# Mutating a minibinder against a Chryseobacterium DUF5071 protein

The binder covers a mostly helical surface of a DUF5071 domain-containing protein from Chryseobacterium, where acidic side chains lie among tyrosines, methionines and threonines. All structures and binding outcomes here are computed predictions, not laboratory measurements.

Target sequence: MNIKSLKKHFYKTLFPPRFDSKKVEELHQFISENDSITDYWEVGGLLSEFINIIKHFNEEDIQCFFKTIDSWDSYHLVMIADKLMETHVKASVNYDLGKIYFKIFLSYEKFDSYYLLDNLEMIFTMYQSKLDIETQISIASKIKFLYQHKQINKQQFESNLLFINNLNNEDGIYN

Starting binder, 80 residues: MSRGGLLRALFERYVRRYARFLREVERALAAGEPDYESNREQLIQIAFFKKRHPGAPEAQRLYARAEELAPELERAHRAQ

Co-folded model of the target and the binder:
Amino acid sequence: MNIKSLKKHFYKTLFPPRFDSKKVEELHQFISENDSITDYWEVGGLLSEFINIIKHFNEEDIQCFFKTIDSWDSYHLVMIADKLMETHVKASVNYDLGKIYFKIFLSYEKFDSYYLLDNLEMIFTMYQSKLDIETQISIASKIKFLYQHKQINKQQFESNLLFINNLNNEDGIYN
Amino acid sequence: MSRGGLLRALFERYVRRYARFLREVERALAAGEPDYESNREQLIQIAFFKKRHPGAPEAQRLYARAEELAPELERAHRAQ
Repeated sequence: MNIKSLKKHFYKTLFPPRFDSKKVEELHQFISENDSITDYWEVGGLLSEFINIIKHFNEEDIQCFFKTIDSWDSYHLVMIADKLMETHVKASVNYDLGKIYFKIFLSYEKFDSYYLLDNLEMIFTMYQSKLDIETQISIASKIKFLYQHKQINKQQFESNLLFINNLNNEDGIYN
Repeated sequence: MSRGGLLRALFERYVRRYARFLREVERALAAGEPDYESNREQLIQIAFFKKRHPGAPEAQRLYARAEELAPELERAHRAQ
């Protein structure tokens, strides 16, 4: 470990990241403490603790998460996104977790976002998120970026691009 | 880990997750206490998994079981 790395370590210890939301801070702490054993969250009660933190997010908490998302460890964001696919999480939370998934997907230029791509249609179907046109354009741009960087194959590219382009043709389903 | 190895590991993680979802639906139906919305979503996720991996025998087997459980879930829901 060089002098520069050691100084950076002590800076993080003395001046940890700050969040305007206590709930976002709790989530950040929880993920940081439990990032090495994600497969055991289902057995060790950690999924329940995760749910207990996020189910109490209000709009200000969600906006705090969105505003700070670029400062989060990318692996931690992928862990959060993965747990949003647990149906028990969806059933326990009364706000649109799909928005969080899409924001995480869009926050990356890294190869691991192709992994989140495979679940975009499913997440939309689960949460029925209302996406504005700017968000849809951003998602389409990310799909193109992943294809250009050989992170996804032609089938993945075409099927996901077709999906996102068809969102504008969604008819209202009325009772 | 190579990109191919990562993709394989992710695929295998999803196979395990969806097998667990099927066991959860089966247990809930056997107990007579299905959580219709959650259990239905679990079966729908398996349908998307098969759609994304149409040539994968694991995805086909998971989907075949989901197709068997769907009408049982509907019947149990109507009985509630």

Each variant mutates the parent, meaning the best binder so far, and is compared with it.

## Proline in place of Arg52

Arg52, in the binder's second helix, only grazes the target's Asp118, Ser159 and Asn160. Would proline here make predicted binding worse or better?

Worse, so the parent stays. The variant cannot be placed reliably on the target, probably because proline disrupts the helix.

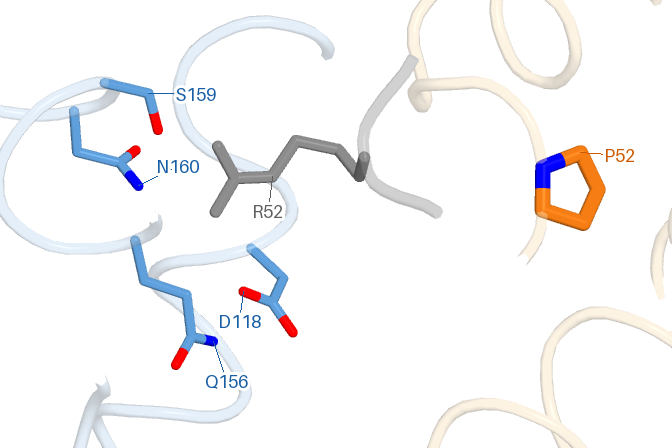
Proline (orange) in place of Arg52 (gray), overlaid on the parent's pose, with target Asp118, Gln156, Ser159 and Asn160 in blue. The close-ups each come from a single predicted structure, whose polar contacts are dashed; the description keeps to bonds found in a majority of the models.

## Tyrosine in place of Phe21

Phe21, in the binder's first helix, rests against target Thr87. What consequence does tyrosine have for binding?

Predicted binding becomes stronger, and this variant becomes the parent. Tyr21 keeps the packing and adds hydrogen bonds to the target's Glu86 and Thr87 backbone. Its hydroxyl likely reaches polar partners that the bare ring leaves unused.

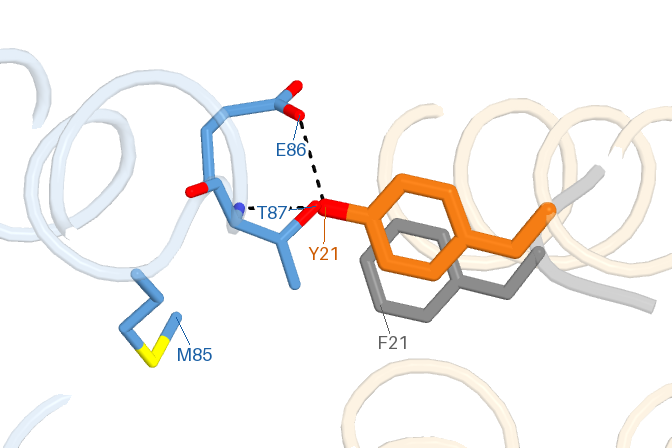
Tyrosine in place of Phe21, with target Met85, Glu86 and Thr87.

## Histidine in place of Glu24

Glu24, a turn further along, brushes target His88. With histidine here, would you expect a stronger or weaker binder?

Weaker, by prediction, so Glu24 stays. His24 finds no lasting partner. An acid may suit the target's histidine better, but so faint a contact explains little.

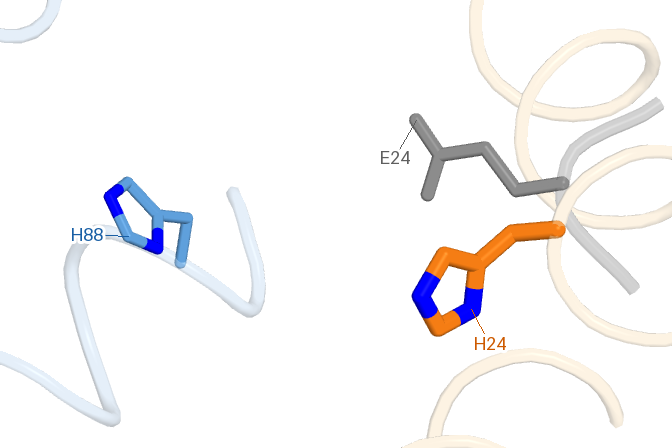
Histidine in place of Glu24, with target His88.

## Histidine in place of Tyr14

Tyr14, in the first helix, lies against the target's Asp82, Met85 and Tyr115 and hydrogen-bonds to its Asp82 and Asn119. Does histidine reduce affinity?

No, it raises predicted affinity and is carried forward. His14 hydrogen-bonds to target Asp82 and Tyr115 and still leans on the latter, while binder Arg3 gains packing against target Tyr114. The smaller polar ring may fit more comfortably beside the acid.

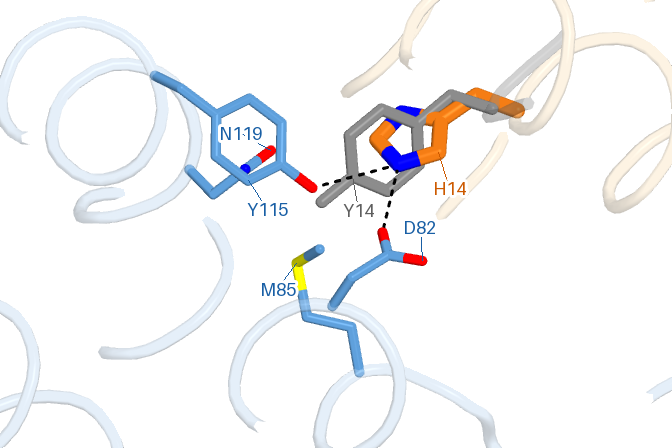
Histidine in place of Tyr14, with target Asp82, Met85, Tyr115 and Asn119.

## Leucine in place of Ser38

Ser38, in the second helix, makes no consistent contact with the target. Does leucine here affect binding?

It seems to: modelled binding improves, and the mutation is kept. Leu38 settles against target Thr87 and His88, its larger nonpolar side chain presumably covering surface beyond serine's reach.

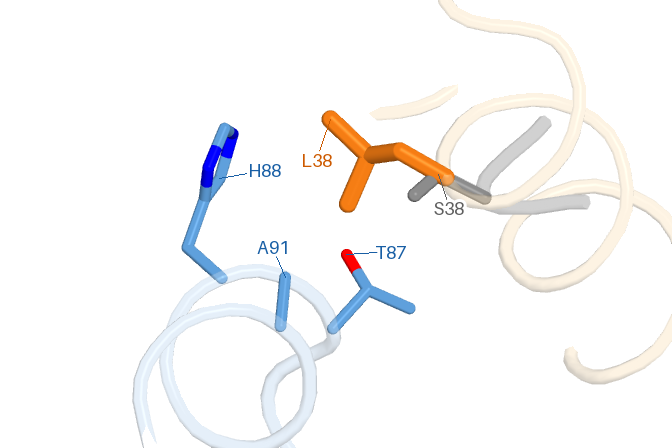
Leucine in place of Ser38, with target Thr87, His88 and Ala91.

## Lysine in place of Ser2, proline in place of Leu38

Ser2, in a binder loop, has no regular target partner, while Leu38 covers target Thr87 and His88. How do lysine at 2 and proline at 38 change binding?

They sharply erode predicted binding, and both are dropped. Lys2 stays unengaged, and Pro38 only skims target Thr87. Binder Arg3, Arg13 and Arg20 lose contacts with target Tyr114, Thr38 and Glu42, respectively. Proline could both remove packing and distort the helix, but this variant cannot separate the two mutations.

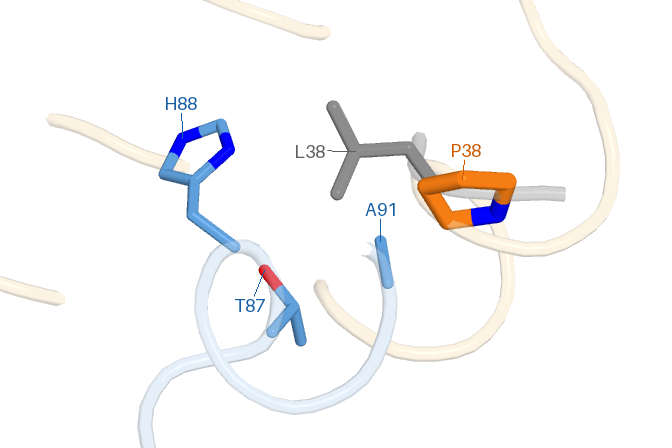
Proline in place of Leu38, with target Thr87, His88 and Ala91.

## Isoleucine in place of Ser2

The parent's Ser2 still has no stable hold on the target. Would isoleucine make the binder worse or better?

Neither: predicted binding is about the same, and serine stays. Ile2 forms no lasting contact either, so its hydrophobic bulk probably has nothing to cover.

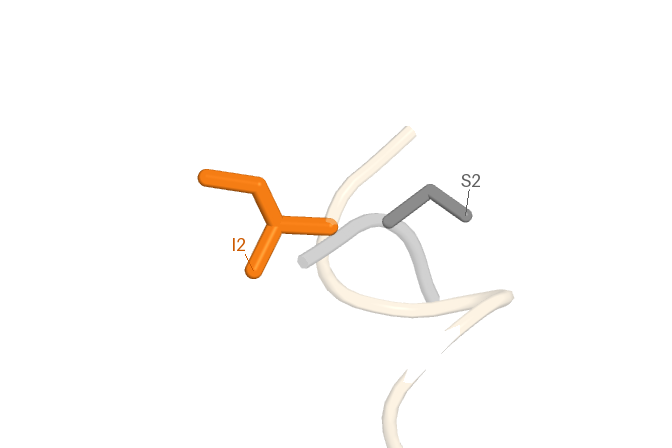
Isoleucine in place of Ser2, with no target residue near enough to draw.

## Leucine in place of Tyr21

Tyr21 rests on target Thr87 and hydrogen-bonds to that residue's backbone and to target Glu86. What follows from putting leucine here?

Computed binding becomes far weaker, so Tyr21 remains. No trustworthy bound arrangement emerges. Leucine lacks both ring and hydroxyl, and together with the phenylalanine comparison this suggests that the site rewards hydrogen bonding as well as packing.

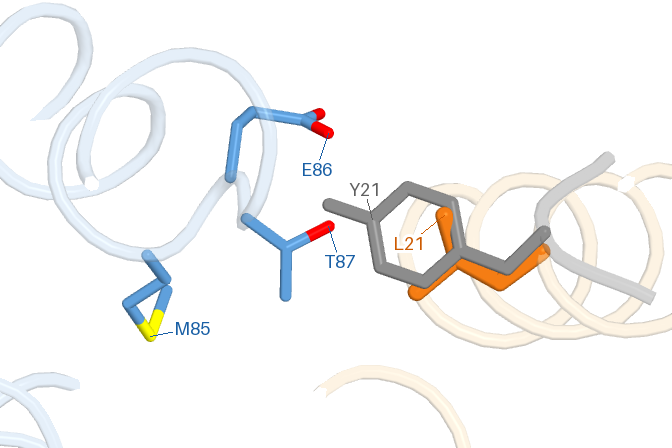
Leucine in place of Tyr21, with target Met85, Glu86 and Thr87.

## Phenylalanine in place of Arg52

In the current parent, Arg52 lies against target Asp118 and hydrogen-bonds to target Asn119. Would phenylalanine give a stronger or weaker binder?

A weaker one is predicted, and arginine is retained. Phe52 keeps the packing without the hydrogen bond. Binder Leu10 and Gln45 gain packing on target Val78 and Thr87, respectively, but binder Gln42 loses its hydrogen bond to that threonine. Since phenylalanine and proline both fall short, this acidic patch likely prefers a positive hydrogen-bond donor.

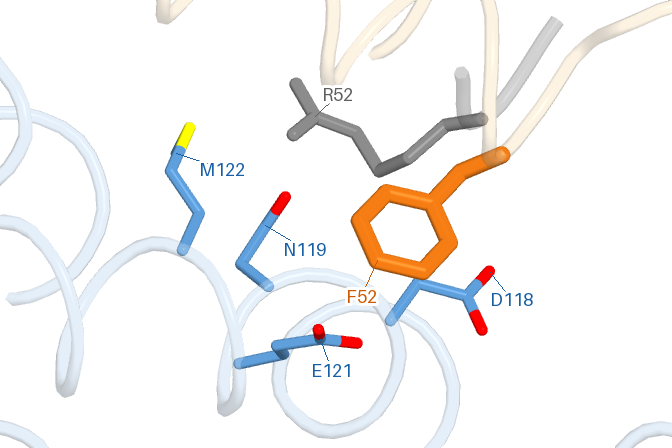
Phenylalanine in place of Arg52, with target Asp118, Asn119, Glu121 and Met122.

## Aspartate in place of Glu41

Glu41, in the second helix, presses against target Lys90 and Met126 and forms a salt bridge with the lysine. Does aspartate lower affinity?

No, predicted affinity rises, giving a new parent. Asp41 keeps the salt bridge and the methionine contact, though binder Arg13 loses its links to target Thr38 and Asp39. A shorter acid may give up less flexibility on binding, but the contacts alone do not explain the gain.

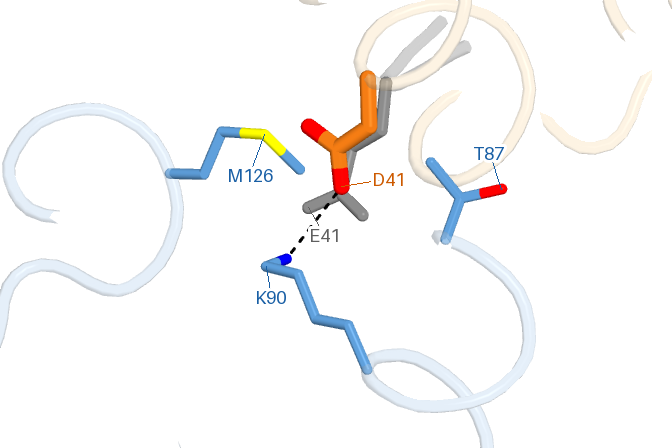
Aspartate in place of Glu41, with target Thr87, Lys90 and Met126.

## Valine in place of Leu7

Leu7, early in the first helix, sits against target Tyr114 and Tyr115. Does valine affect binding?

It doesn't appear to in the prediction, so leucine stays. Of the two rings, Val7 reaches only Tyr114, and binder Arg13 regains its hydrogen bond to target Thr38. Partial coverage of the tyrosines may be enough.

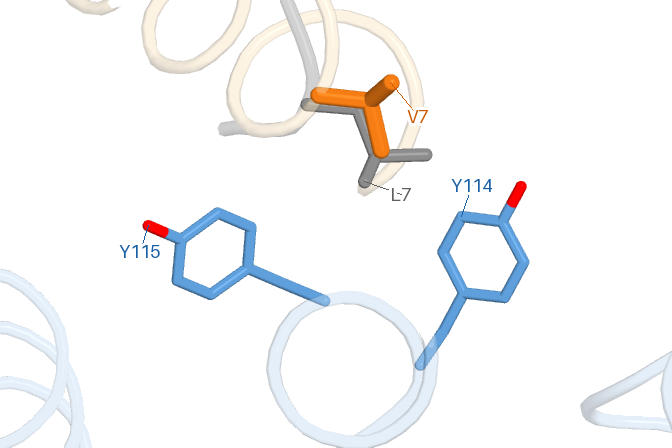
Valine in place of Leu7, with target Tyr114 and Tyr115.

## Serine in place of Arg13, asparagine in place of Gln42

Arg13, in the first helix, touches target Ile37 and Glu42 and forms a salt bridge with target Asp82, but lies near the target's positive Lys83. Gln42, in the second helix, packs against and hydrogen-bonds to target Thr87. How do serine at 13 and asparagine at 42 change binding?

They boost predicted binding, and both enter the parent. Ser13 merely brushes the target, while Asn42 preserves glutamine's contacts. Binder Arg20 trades a salt bridge with target Glu42 for a hydrogen bond to target Tyr40, and binder Glu24 and Asp41 settle onto target His88 and Thr87, respectively. Reduced charge repulsion or a closer fit may help, but neither mutation can be credited alone.

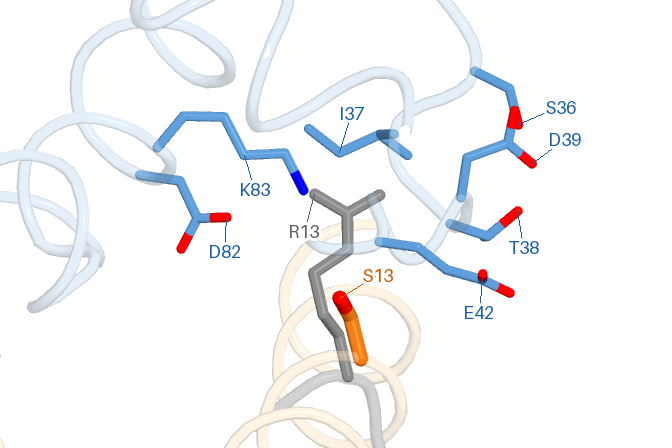
Serine in place of Arg13, with target residues including Ile37, Thr38, Glu42, Asp82 and Lys83.

## Serine in place of Gln45

Gln45, in the second helix, hydrogen-bonds to the target's Met85 backbone and nestles among its Thr87, Met122 and Met126. Would serine make binding worse or better?

Neither, as modelled, and glutamine stays. Ser45 only grazes those last three residues, and binder Leu10 shifts from target Ile37 to Thr38. The contacts do not explain why the loss is tolerated.

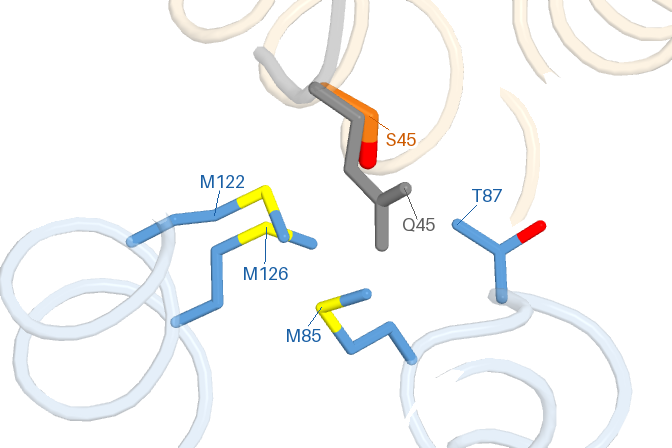
Serine in place of Gln45, with target Met85, Thr87, Met122 and Met126.

## Isoleucine in place of Met1, methionine in place of Leu7

Met1, in the binder's opening loop, hydrogen-bonds through its backbone to target Tyr75, and Leu7 meets target Tyr114 and Tyr115. What consequence do isoleucine at 1 and methionine at 7 have?

Essentially none for predicted binding, so neither is kept. Ile1 replaces the hydrogen bond with packing on the same tyrosine, and Met7 retains leucine's partners. These look like comparable nonpolar exchanges.

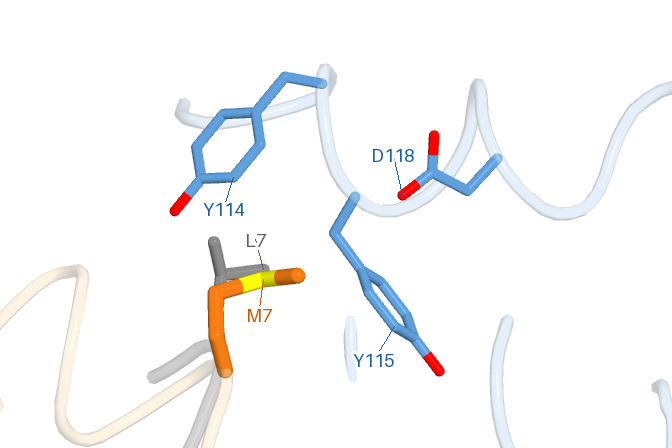
Methionine in place of Leu7, with target Tyr114, Tyr115 and Asp118.

## Valine in place of Met1

The parent's Met1 retains its backbone hydrogen bond to target Tyr75. Does valine here alter binding?

Apparently not: computed binding is comparable, and methionine stays. Val1 hardly reaches the tyrosine, suggesting that this terminal bond contributes little.

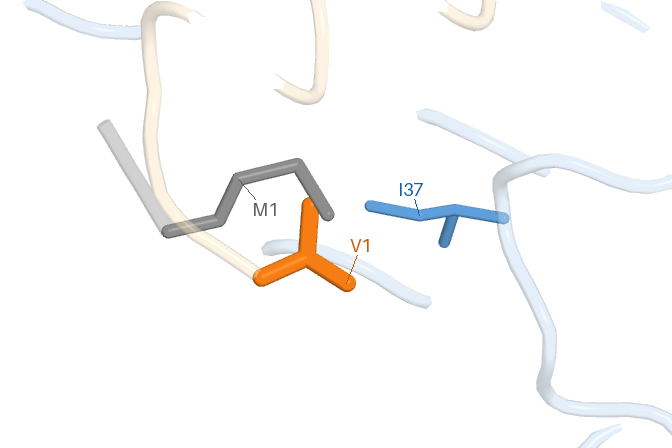
Valine in place of Met1, with the parent overlaid on the variant's pose and target Ile37 drawn.

## Leucine in place of Arg20

Arg20, in the first helix, lies against target Tyr40 and Val43, hydrogen-bonds to that tyrosine and forms a salt bridge with target Glu86. Would you expect leucine to give a stronger or weaker binder?

Neither: the prediction is much as before, and the parent stands. Leu20 holds no steady contact with the target. Perhaps arginine's bonds barely repay the cost of shedding water, but the contacts leave this unexplained.

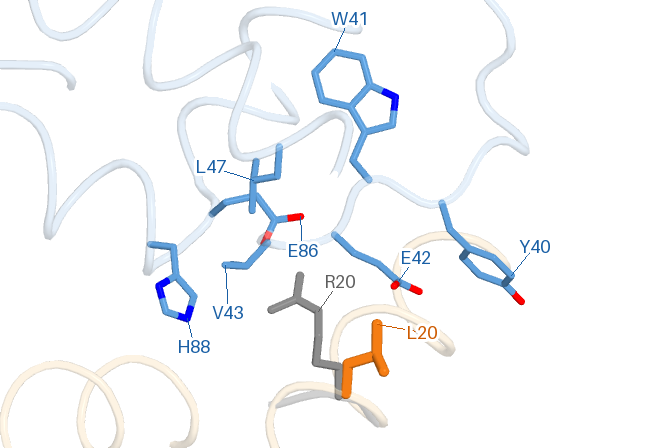
Leucine in place of Arg20, with target residues including Tyr40, Glu42, Val43 and Glu86.

## The resulting binder and the target's preferences

The best design carries Ser13, His14, Tyr21, Leu38, Asp41 and Asn42. It is predicted to bind far better than the starting binder, with a confidently modelled interface.

Final sequence: MSRGGLLRALFESHVRRYARYLREVERALAAGEPDYELNRDNLIQIAFFKKRHPGAPEAQRLYARAEELAPELERAHRAQ

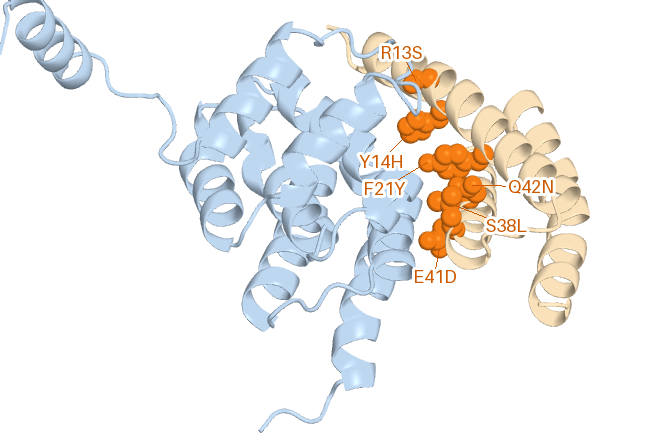
The final complex, with the target pale blue, the binder pale orange and side chains that differ from the start as orange spheres.

The predictions favor a binder that grips the target's Glu86, Thr87 and His88 from both helices. Binder position 21 is best served by tyrosine, which packs and hydrogen-bonds at once, position 38 by a nonpolar side chain such as leucine, and position 24 by glutamate rather than histidine.

Around this center they favor well-matched polar groups: histidine at binder position 14 facing target Asp82, a short acid at 41 facing target Lys90, and arginine at 52 beside target Asp118 and Asn119. Serine at binder position 13 and asparagine at 42 are favored as a pair.

Binder position 7 accepts leucine, valine or methionine against the target's tyrosines, and positions 1, 2, 20 and 45 tolerate some substitution, even where the modelled contacts look rich. For predicted affinity, avoid proline in the second helix and purely nonpolar replacements for the binder's Tyr21 or Arg52.